# Mutating a minibinder against the mannitol repressor protein

Target, the mannitol repressor protein from Gammaproteobacteria: MLLENAVAAELEKLLEFTRYFDYKHANDREIVIVGCAYIESLVKEIIKATFIPDEKEAHKLLNESAGALSSLVPRARLLYLLGVIPEVVYKDIQTVGRIRNEFAHKVNASFTDNTIVQLCGNLQWHIQSMFMQPPPGVGARNLYQVGVNQLVTYLVALPNLQRSKREKTN

Starting minibinder, 77 residues: MKEKARAAAKAGLEYVKEKYGLEEIDEYLREIDAAESEEEIKEVVRRFIRKLAEENTPRSLKIALDFIGKYLAVLSL

In silico complex, binder last:
């Protein structure tokens, strides 16, 4: 098997993610939970790929509830401050986390809620990554979907990049 | 919708064909044009990504990411 087993693993993650393209049948909460979960998984993998490969110490920071990096936004903040992700990506990850929190705290949350509409409108990375503005009249749910999709496609390549950088410092 | 899925798949395939000079993309484009359902279109997309995964090279990952980015952008909007 090629040393690029990590490349194949990243492509399989993309394949797994593409199976959620049929969001037309998912309720708003499902889309938010799935989208945020994929971003959380990728951010965690990027941090692990950036660290010295000491799984026990990484676990204390990332997985244990008292760990300094046990939640999404502190993880993203660290990656931004290390220069691993640009500010626009970091800010969008914060916004995705805030959208998830709105759905977690409100029984009847939906993409028609004014706060959630405003948060979806604050997403910016997709505009830069696609080099285009969304068409007029695109709803908050579609903005969330394209925003998360563009974040995922950007983030999915970063663990291999970080591992490559780490190996070069030997 | 079938037609949105078809447009998204074609946009992604045409993008990577042009960017990487991949003549084998024409067979996938014919399959997308012939597809009679959204599920058939998704299956062609899945097979294309799977083939890139089996090639398992840094180049095939880059092609897959470029395809997915364009495909999802069109599909989501």
């Amino acid at each position: 098997m090629l040393l690029e087993n990590a490349v194949a693993a990243e492509l399989e993650k993309l394949l797994e993610f593409t199976r959620y393209f049929d969001y037309k049948h998912a309720n708003d909460r499902e889309i938010v939970i799935v989208g945020c979960a994929y971003i959380e998984s990728l951010v965690k993998e990027i941090i692990k790929a950036t660290f010295i490969p000491d799984e026990k110490e990484a676990h204390k920071l990332l997985n244990e509830s008292a760990g300094a990096l046990s939640s999404l936004v502190p993880r993203a903040r660290l990656l931004y401050l290390l220069g691993v992700i640009p500010e626009v990506v970091y800010k969008d990850i914060q916004t995705v986390g805030r959208i998830r929190n709105e759905f977690a705290h409100k029984v009847n949350a939906s993409f028609t809620d004014n706060t959630i509409v405003q948060l979806c409108g604050n997403l910016q990375w997709h505009i830069q990554s696609m080099f285009m503005q969304p068409p007029p009249g695109v709803g908050a749910r579609n903005l969330y979907q394209v925003g998360v999709n563009q974040l995922v496609t950007y983030l999915v390549a970063l663990p291999n990049l970080q591992r490559s950088k780490r190996e070069k410092t030997n | 919708m079938k037609e949105k899925a078809r447009a998204a798949a074609k946009a992604g395939l045409e993008y990577v064909k042009e960017k990487y000079g991949l003549e084998e993309i024409d067979e996938y484009l014919r399959e997308i044009d012939a597809a009679e359902s959204e599920e058939e279109i998704k299956e062609v997309v899945r097979r294309f990504i799977r083939k890139l995964a089996e090639e398992n090279t840094p180049r095939s990952l880059k092609i897959a990411l470029d395809f997915i980015g364009k495909y999802l952008a069109v599909l989501s909007l």

The target site is mostly helical, with a loop that includes Pro135 and Val138. The binder meets it with helices 3 and 4 and adjoining loop residues. Every structure and effect described here comes from computational prediction rather than measurement.

Each round is compared with the reference, the best design so far. Mutated residues are the binder's, and the residues they touch are the target's.

## Round 1: alanine 53 to phenylalanine, asparagine 56 to serine

Q: Ala53 in helix 3 touches target Leu11, and loop residue Asn56 hydrogen-bonds to the backbone of Glu4 and Ala8. Is this variant worth pursuing for binding?

A: No, it is predicted to bind worse. It has no reliable placement on the target, so contacts cannot explain the loss, and neither mutation can be singled out.

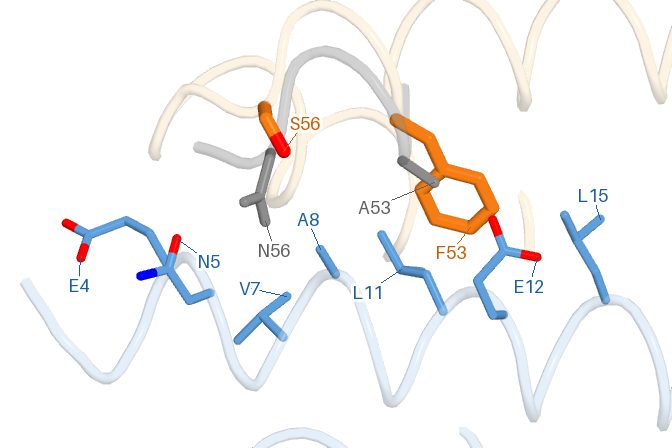
Alanine 53 to phenylalanine and asparagine 56 to serine near target Glu4, Ala8 and Leu11, with old side chains gray, new ones orange and target residues blue. Here and below, any dashes link polar atoms that lie close in one sampled model; only those that persist from model to model count as bonds in the text.

## Round 2: alanine 53 to serine

Q: Ala53 rests against target Leu11. What is your best estimate: does serine strengthen, weaken or preserve binding?

A: Preserves it, by this estimate, and the reference stays. Ser53 keeps that contact and hydrogen-bonds to Glu12. The bond may only repay the cost of taking a hydroxyl out of water.

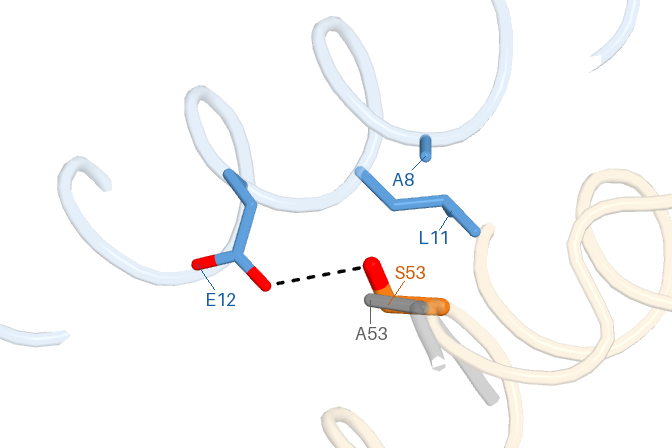
Alanine 53 to serine, with target Ala8, Leu11 and Glu12.

## Round 3: alanine 73 to tyrosine

Q: Ala73 in helix 4 touches target Met130. In which direction, if any, does tyrosine move binding?

A: Upward: predicted binding improves, and this becomes the reference. Tyr73 reaches Met130, Met132 and Val146, while binder Lys70 also meets Met130. The ring probably covers hydrophobic surface beyond alanine's reach.

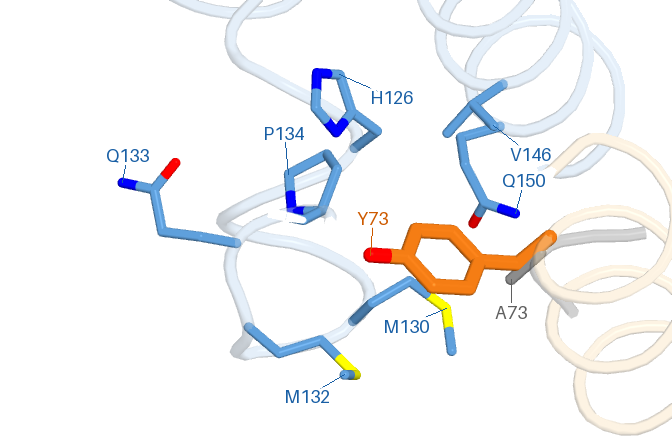
Alanine 73 to tyrosine, with target Met130, Met132 and Val146.

## Round 4: lysine 4 to leucine, leucine 72 to isoleucine

Q: Lys4 in helix 1 has no lasting target contact, while Leu72 in helix 4 lies against Thr18 and Asn149. Is this pair worth pursuing?

A: No, modelled binding is worse. Leu4 makes no steady contact either, and Ile72 keeps the same partners. Isoleucine's branching near the backbone may suit the helix less well, but the contacts implicate neither mutation.

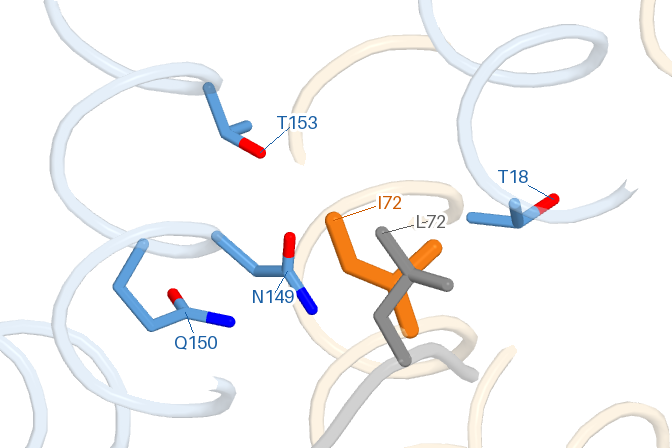
Leucine 72 to isoleucine, with target Thr18 and Asn149.

## Round 5: leucine 65 to glutamate

Q: Leu65 in helix 4 grazes target Leu14, Thr153, Val156 and Ala157. Would you expect glutamate to strengthen, weaken or preserve binding?

A: Weaken it, by this prediction. Glu65 retains only a light touch on Thr153. A charged group is probably a poor match for this largely nonpolar patch.

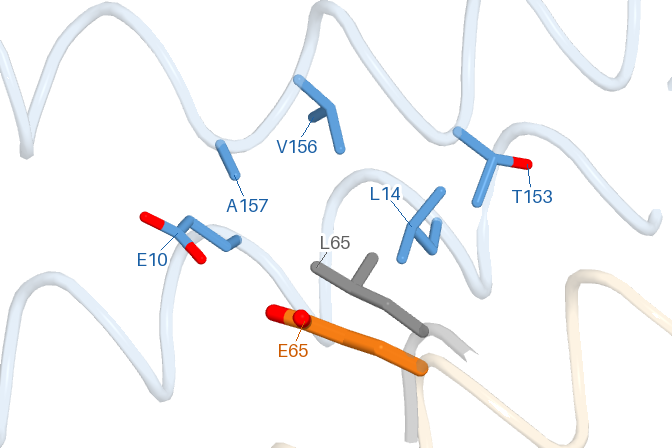
Leucine 65 to glutamate, with target Leu14, Thr153, Val156 and Ala157.

## Round 6: glycine 69 to lysine

Q: Gly69 in helix 4 hydrogen-bonds through its backbone to target Gln150. Which way, if any, does binding shift with lysine?

A: Upward: computed binding improves, and the mutation is carried forward. Lys69 keeps that bond, lies along Met130 and hydrogen-bonds to the Ser129 backbone, although binder Ala64 loses contact with Leu11. Lysine's long stem and terminal amine seem to supply both packing and a distant bond.

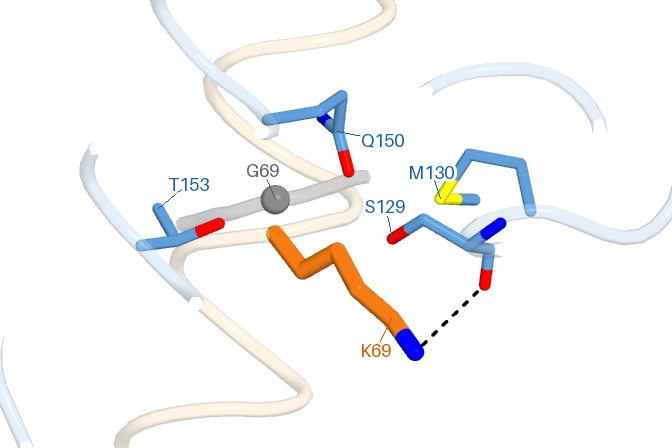
Glycine 69 to lysine, with target Ser129, Met130 and Gln150.

## Round 7: leucine 72 to valine, serine 76 to arginine

Q: Leu72 touches target Thr18 and Asn149. Ser76, also in helix 4, sits against Gln145 and Val146 and hydrogen-bonds to Asn149 and, through its backbone, Asn142. Does this variant merit pursuing?

A: No, it is predicted to bind far worse. Val72 touches Phe21 and Asn149. Arg76 bonds to the Phe21 backbone but loses the Asn149 bond, and binder Lys69 lets go of Ser129 and Met130. Bulky arginine may displace the helix, though valine could also contribute.

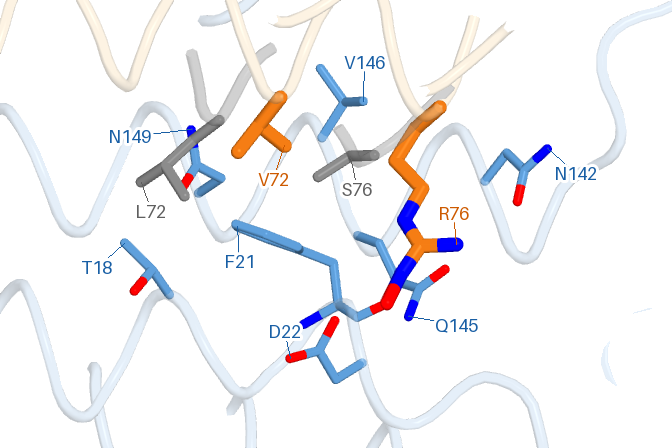
Leucine 72 to valine and serine 76 to arginine, with target Thr18, Phe21 and Asn149.

## Round 8: alanine 53 to methionine

Q: In the current reference, Ala53 touches target Ala8. By your estimate, does methionine strengthen, weaken or preserve binding?

A: Weakens it, as modelled. Met53 touches Ala8, Leu11 and Glu12, so wider contact is no guarantee of improvement. Its bulk may crowd the facing helices.

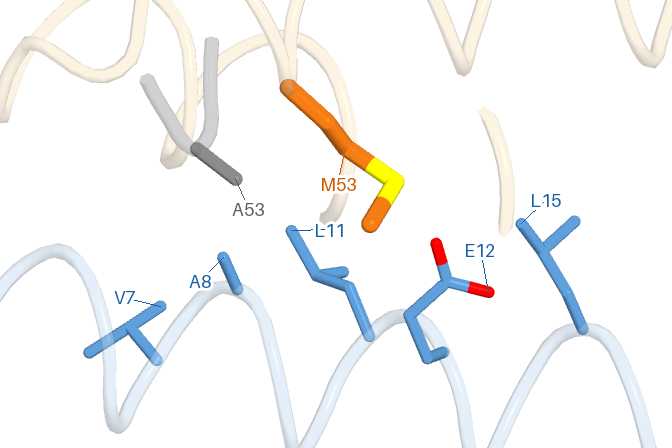
Alanine 53 to methionine, with target Ala8, Leu11 and Glu12.

## Round 9: arginine 50 to tyrosine

Q: Arg50 in helix 3 forms a salt bridge with target Glu12. What is the direction of any change with tyrosine?

A: Downward: predicted binding deteriorates sharply. Tyr50 touches Glu12 and hydrogen-bonds to it, but a neutral hydroxyl apparently cannot replace the attraction between opposite charges.

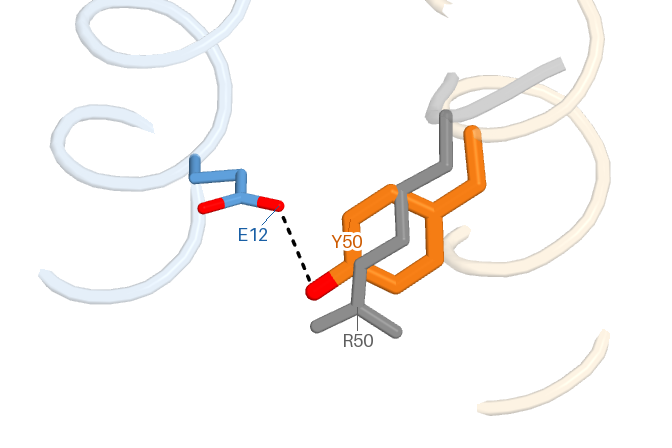
Arginine 50 to tyrosine, with target Glu12.

## Round 10: lysine 69 to alanine

Q: Lys69 engages target Ser129, Met130 and Gln150. Is alanine worth pursuing here?

A: No, it is expected to bind worse. Ala69 keeps the backbone bond to Gln150 and touches Thr153, but loses Ser129 and Met130. This suggests that lysine's value lies in its reach.

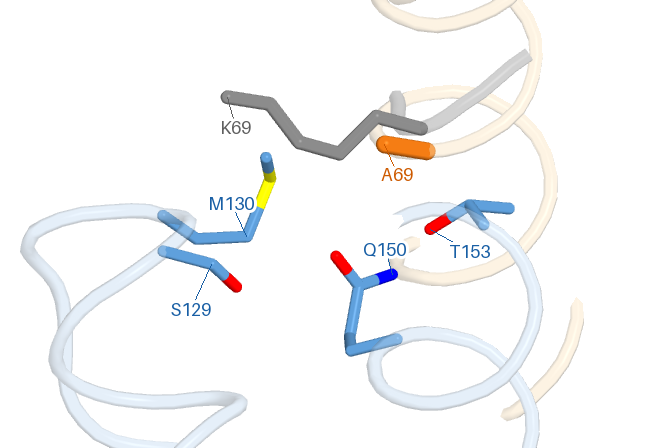
Lysine 69 to alanine, with target Ser129, Met130, Gln150 and Thr153.

## Round 11: lysine 69 to histidine

Q: The Lys69 side chain runs along target Met130 to the Ser129 backbone. Do you estimate that histidine strengthens, weakens or preserves binding?

A: Weakens it greatly, by this prediction. His69 bonds to Gln150 and touches Thr153, losing Ser129 and Met130 as alanine does. The steeper drop may reflect an awkward fit for the rigid ring.

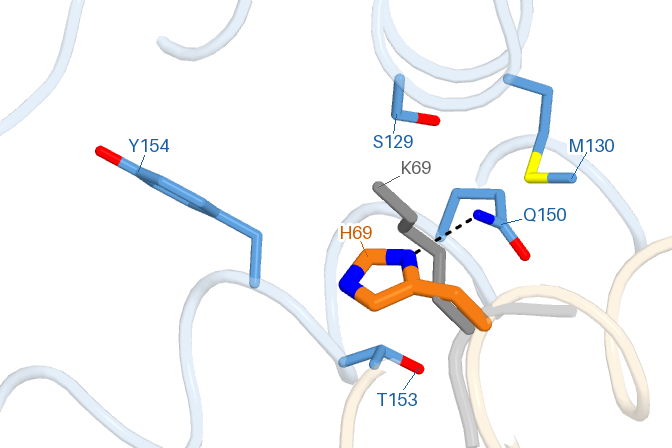
Lysine 69 to histidine, with target Ser129, Met130, Gln150 and Thr153.

## Round 12: isoleucine 49 to valine, leucine 77 to phenylalanine

Q: Ile49 in helix 3 touches target Leu15, and Leu77 at the binder's tip touches Pro135, Val138 and Val146. Which way, if any, does binding move?

A: Upward: modelled binding improves, and both mutations join the reference. Val49 keeps Leu15, Phe77 adds Pro134 and Asn142, and binder Tyr15 meets Met130. Aromatic rings often pack well against proline, a plausible benefit here, but this round does not separate the mutations.

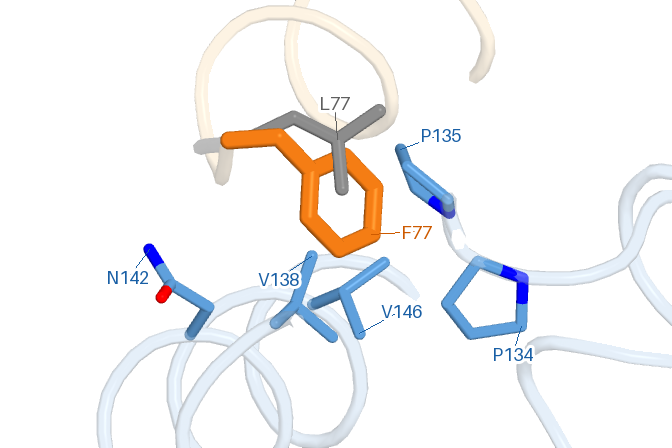
Leucine 77 to phenylalanine, with target Pro134, Pro135, Val138 and Val146.

## Round 13: lysine 42 to leucine

Q: Lys42 in helix 3 only brushes target Arg19 in the reference. Is the leucine variant worth pursuing?

A: Yes, it is predicted to bind better and becomes the reference. Leu42 settles against Arg19, probably using arginine's hydrocarbon stem while removing a like charge. Binder Leu61 gains contact with Val7, while binder Tyr15 and Leu65 lose Met130 and Leu11, respectively.

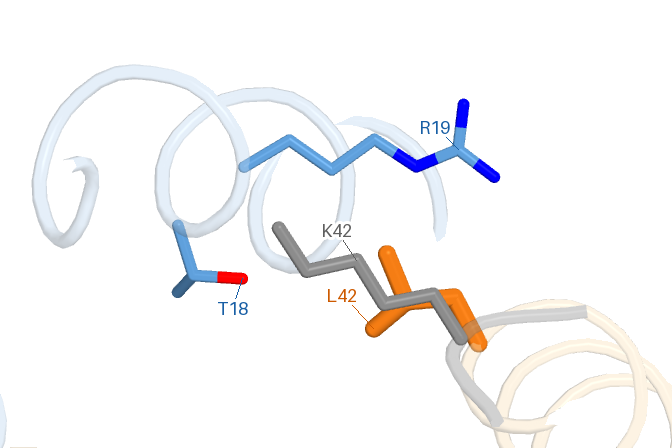
Lysine 42 to leucine, with target Thr18 and Arg19.

## Round 14: isoleucine 68 to lysine

Q: Ile68 in helix 4 presses against target Leu14 and Thr153. Is your best estimate that lysine strengthens, weakens or preserves binding?

A: Weakens it severely, as computed. Lys68 keeps Leu14 but loses Thr153, and binder Lys70 leaves Met130. Burying a charge likely outweighs the new contacts of binder Leu42 with Tyr23 and binder Leu72 with Leu14.

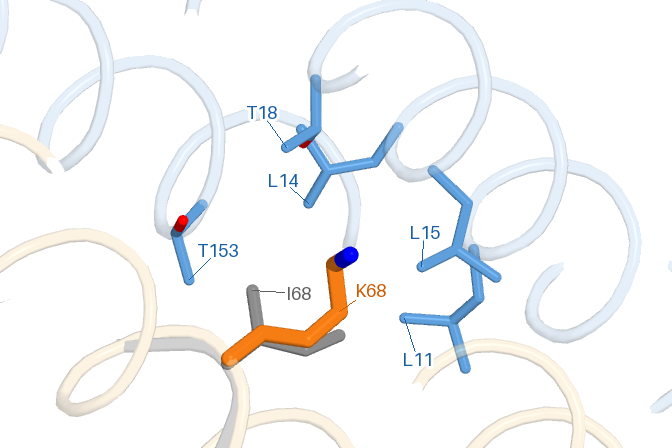
Isoleucine 68 to lysine, with target Leu14 and Thr153.

## Round 15: alanine 53 to asparagine

Q: Ala53 still faces target Ala8. In which direction, if any, does asparagine take binding?

A: Downward: predicted binding deteriorates. Asn53 adds a hydrogen bond to the Ala8 backbone and some contacts form elsewhere, but binder Val49 and Leu61 lose Leu11 and Val7. The larger side chain may disturb nearby hydrophobic packing.

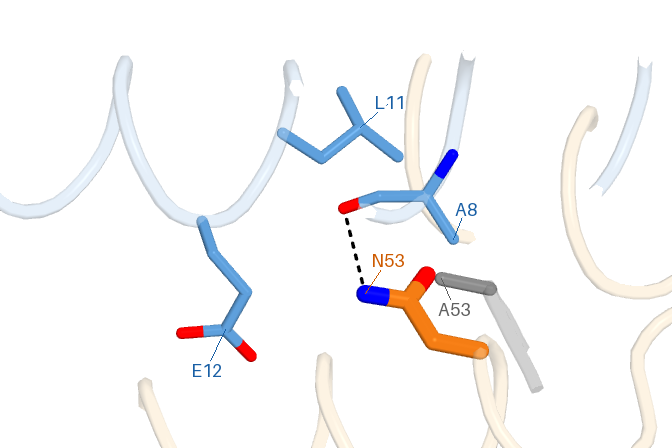
Alanine 53 to asparagine, with target Ala8, Leu11 and Glu12.

## Round 16: phenylalanine 77 to isoleucine

Q: Phe77 sits among target Pro134, Pro135, Val138, Asn142 and Val146. Does isoleucine merit pursuing?

A: No, computed binding is worse. Ile77 loses Pro134 and Asn142. Binder Tyr73 and Ser76 lose bonds to the target backbone, though Ser76 gains one to Asp22. The ring appears to fill this site better than an aliphatic side chain.

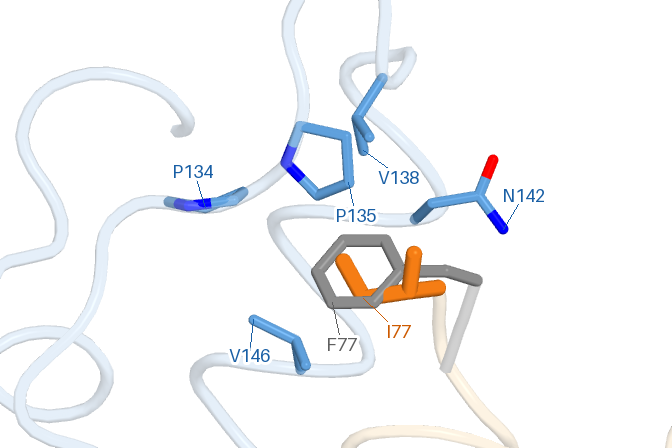
Phenylalanine 77 to isoleucine, with target Pro134, Pro135 and Asn142.

## Round 17: alanine 53 to valine

Q: The Ala53 methyl group meets target Ala8. Would you estimate that valine strengthens, weakens or preserves binding?

A: Weakens it, by this prediction. Val53 also touches only Ala8, so contacts do not explain the drop. Limited room would fit all the results at this position.

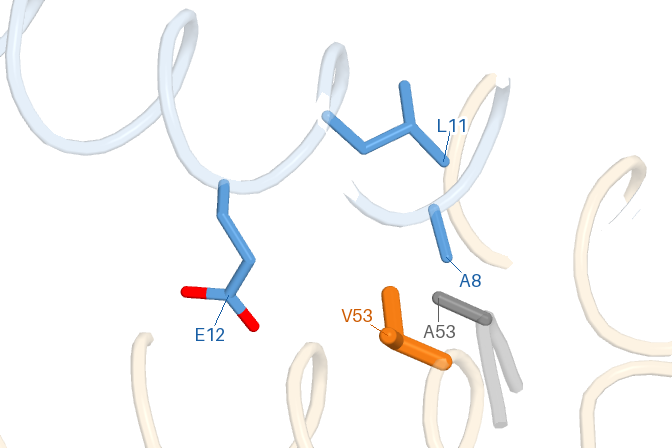
Alanine 53 to valine, with target Ala8, Leu11 and Glu12.

## The resulting design

The best design overall is the reference from round 13: MKEKARAAAKAGLEYVKEKYGLEEIDEYLREIDAAESEEEILEVVRRFVRKLAEENTPRSLKIALDFIKKYLYVLSF

It carries lysine 42 to leucine, isoleucine 49 to valine, glycine 69 to lysine, alanine 73 to tyrosine and leucine 77 to phenylalanine. It is predicted to bind far better than the start, with a confidently modelled interface.

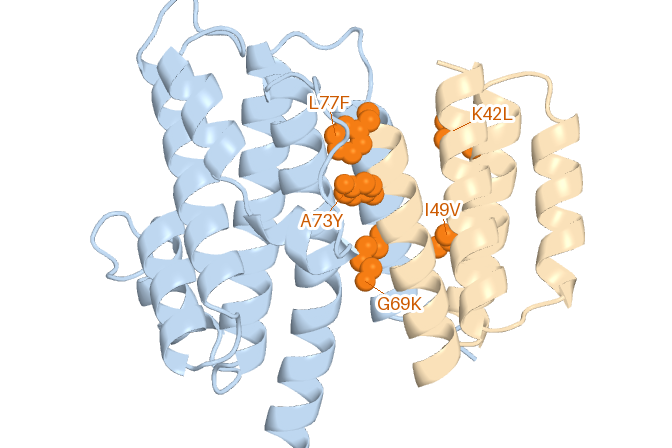
The whole final complex, with the target pale blue, the binder pale orange and side chains that differ from the start as orange spheres.

## What this target wants from a binder

Along binder helix 4 and its tip, the predictions favor aromatic rings at 73 and 77, against target Met130, Met132, Val146 and the loop prolines. They favor lysine at 69, long enough to reach the Ser129 backbone, and hydrophobic side chains at 65 and 68. Binder Leu72 and Ser76 seem best retained, although both are changed only in paired mutations.

On helix 3, they favor arginine at 50 opposite target Glu12, leucine at 42 beside Arg19, and a small residue, alanine or serine, at 53. Valine or isoleucine at 49 covers target Leu15.

They disfavor glutamate at 65, lysine at 68, larger residues at 53, shorter ones at 69, and losing the charge at 50 or the ring at 77.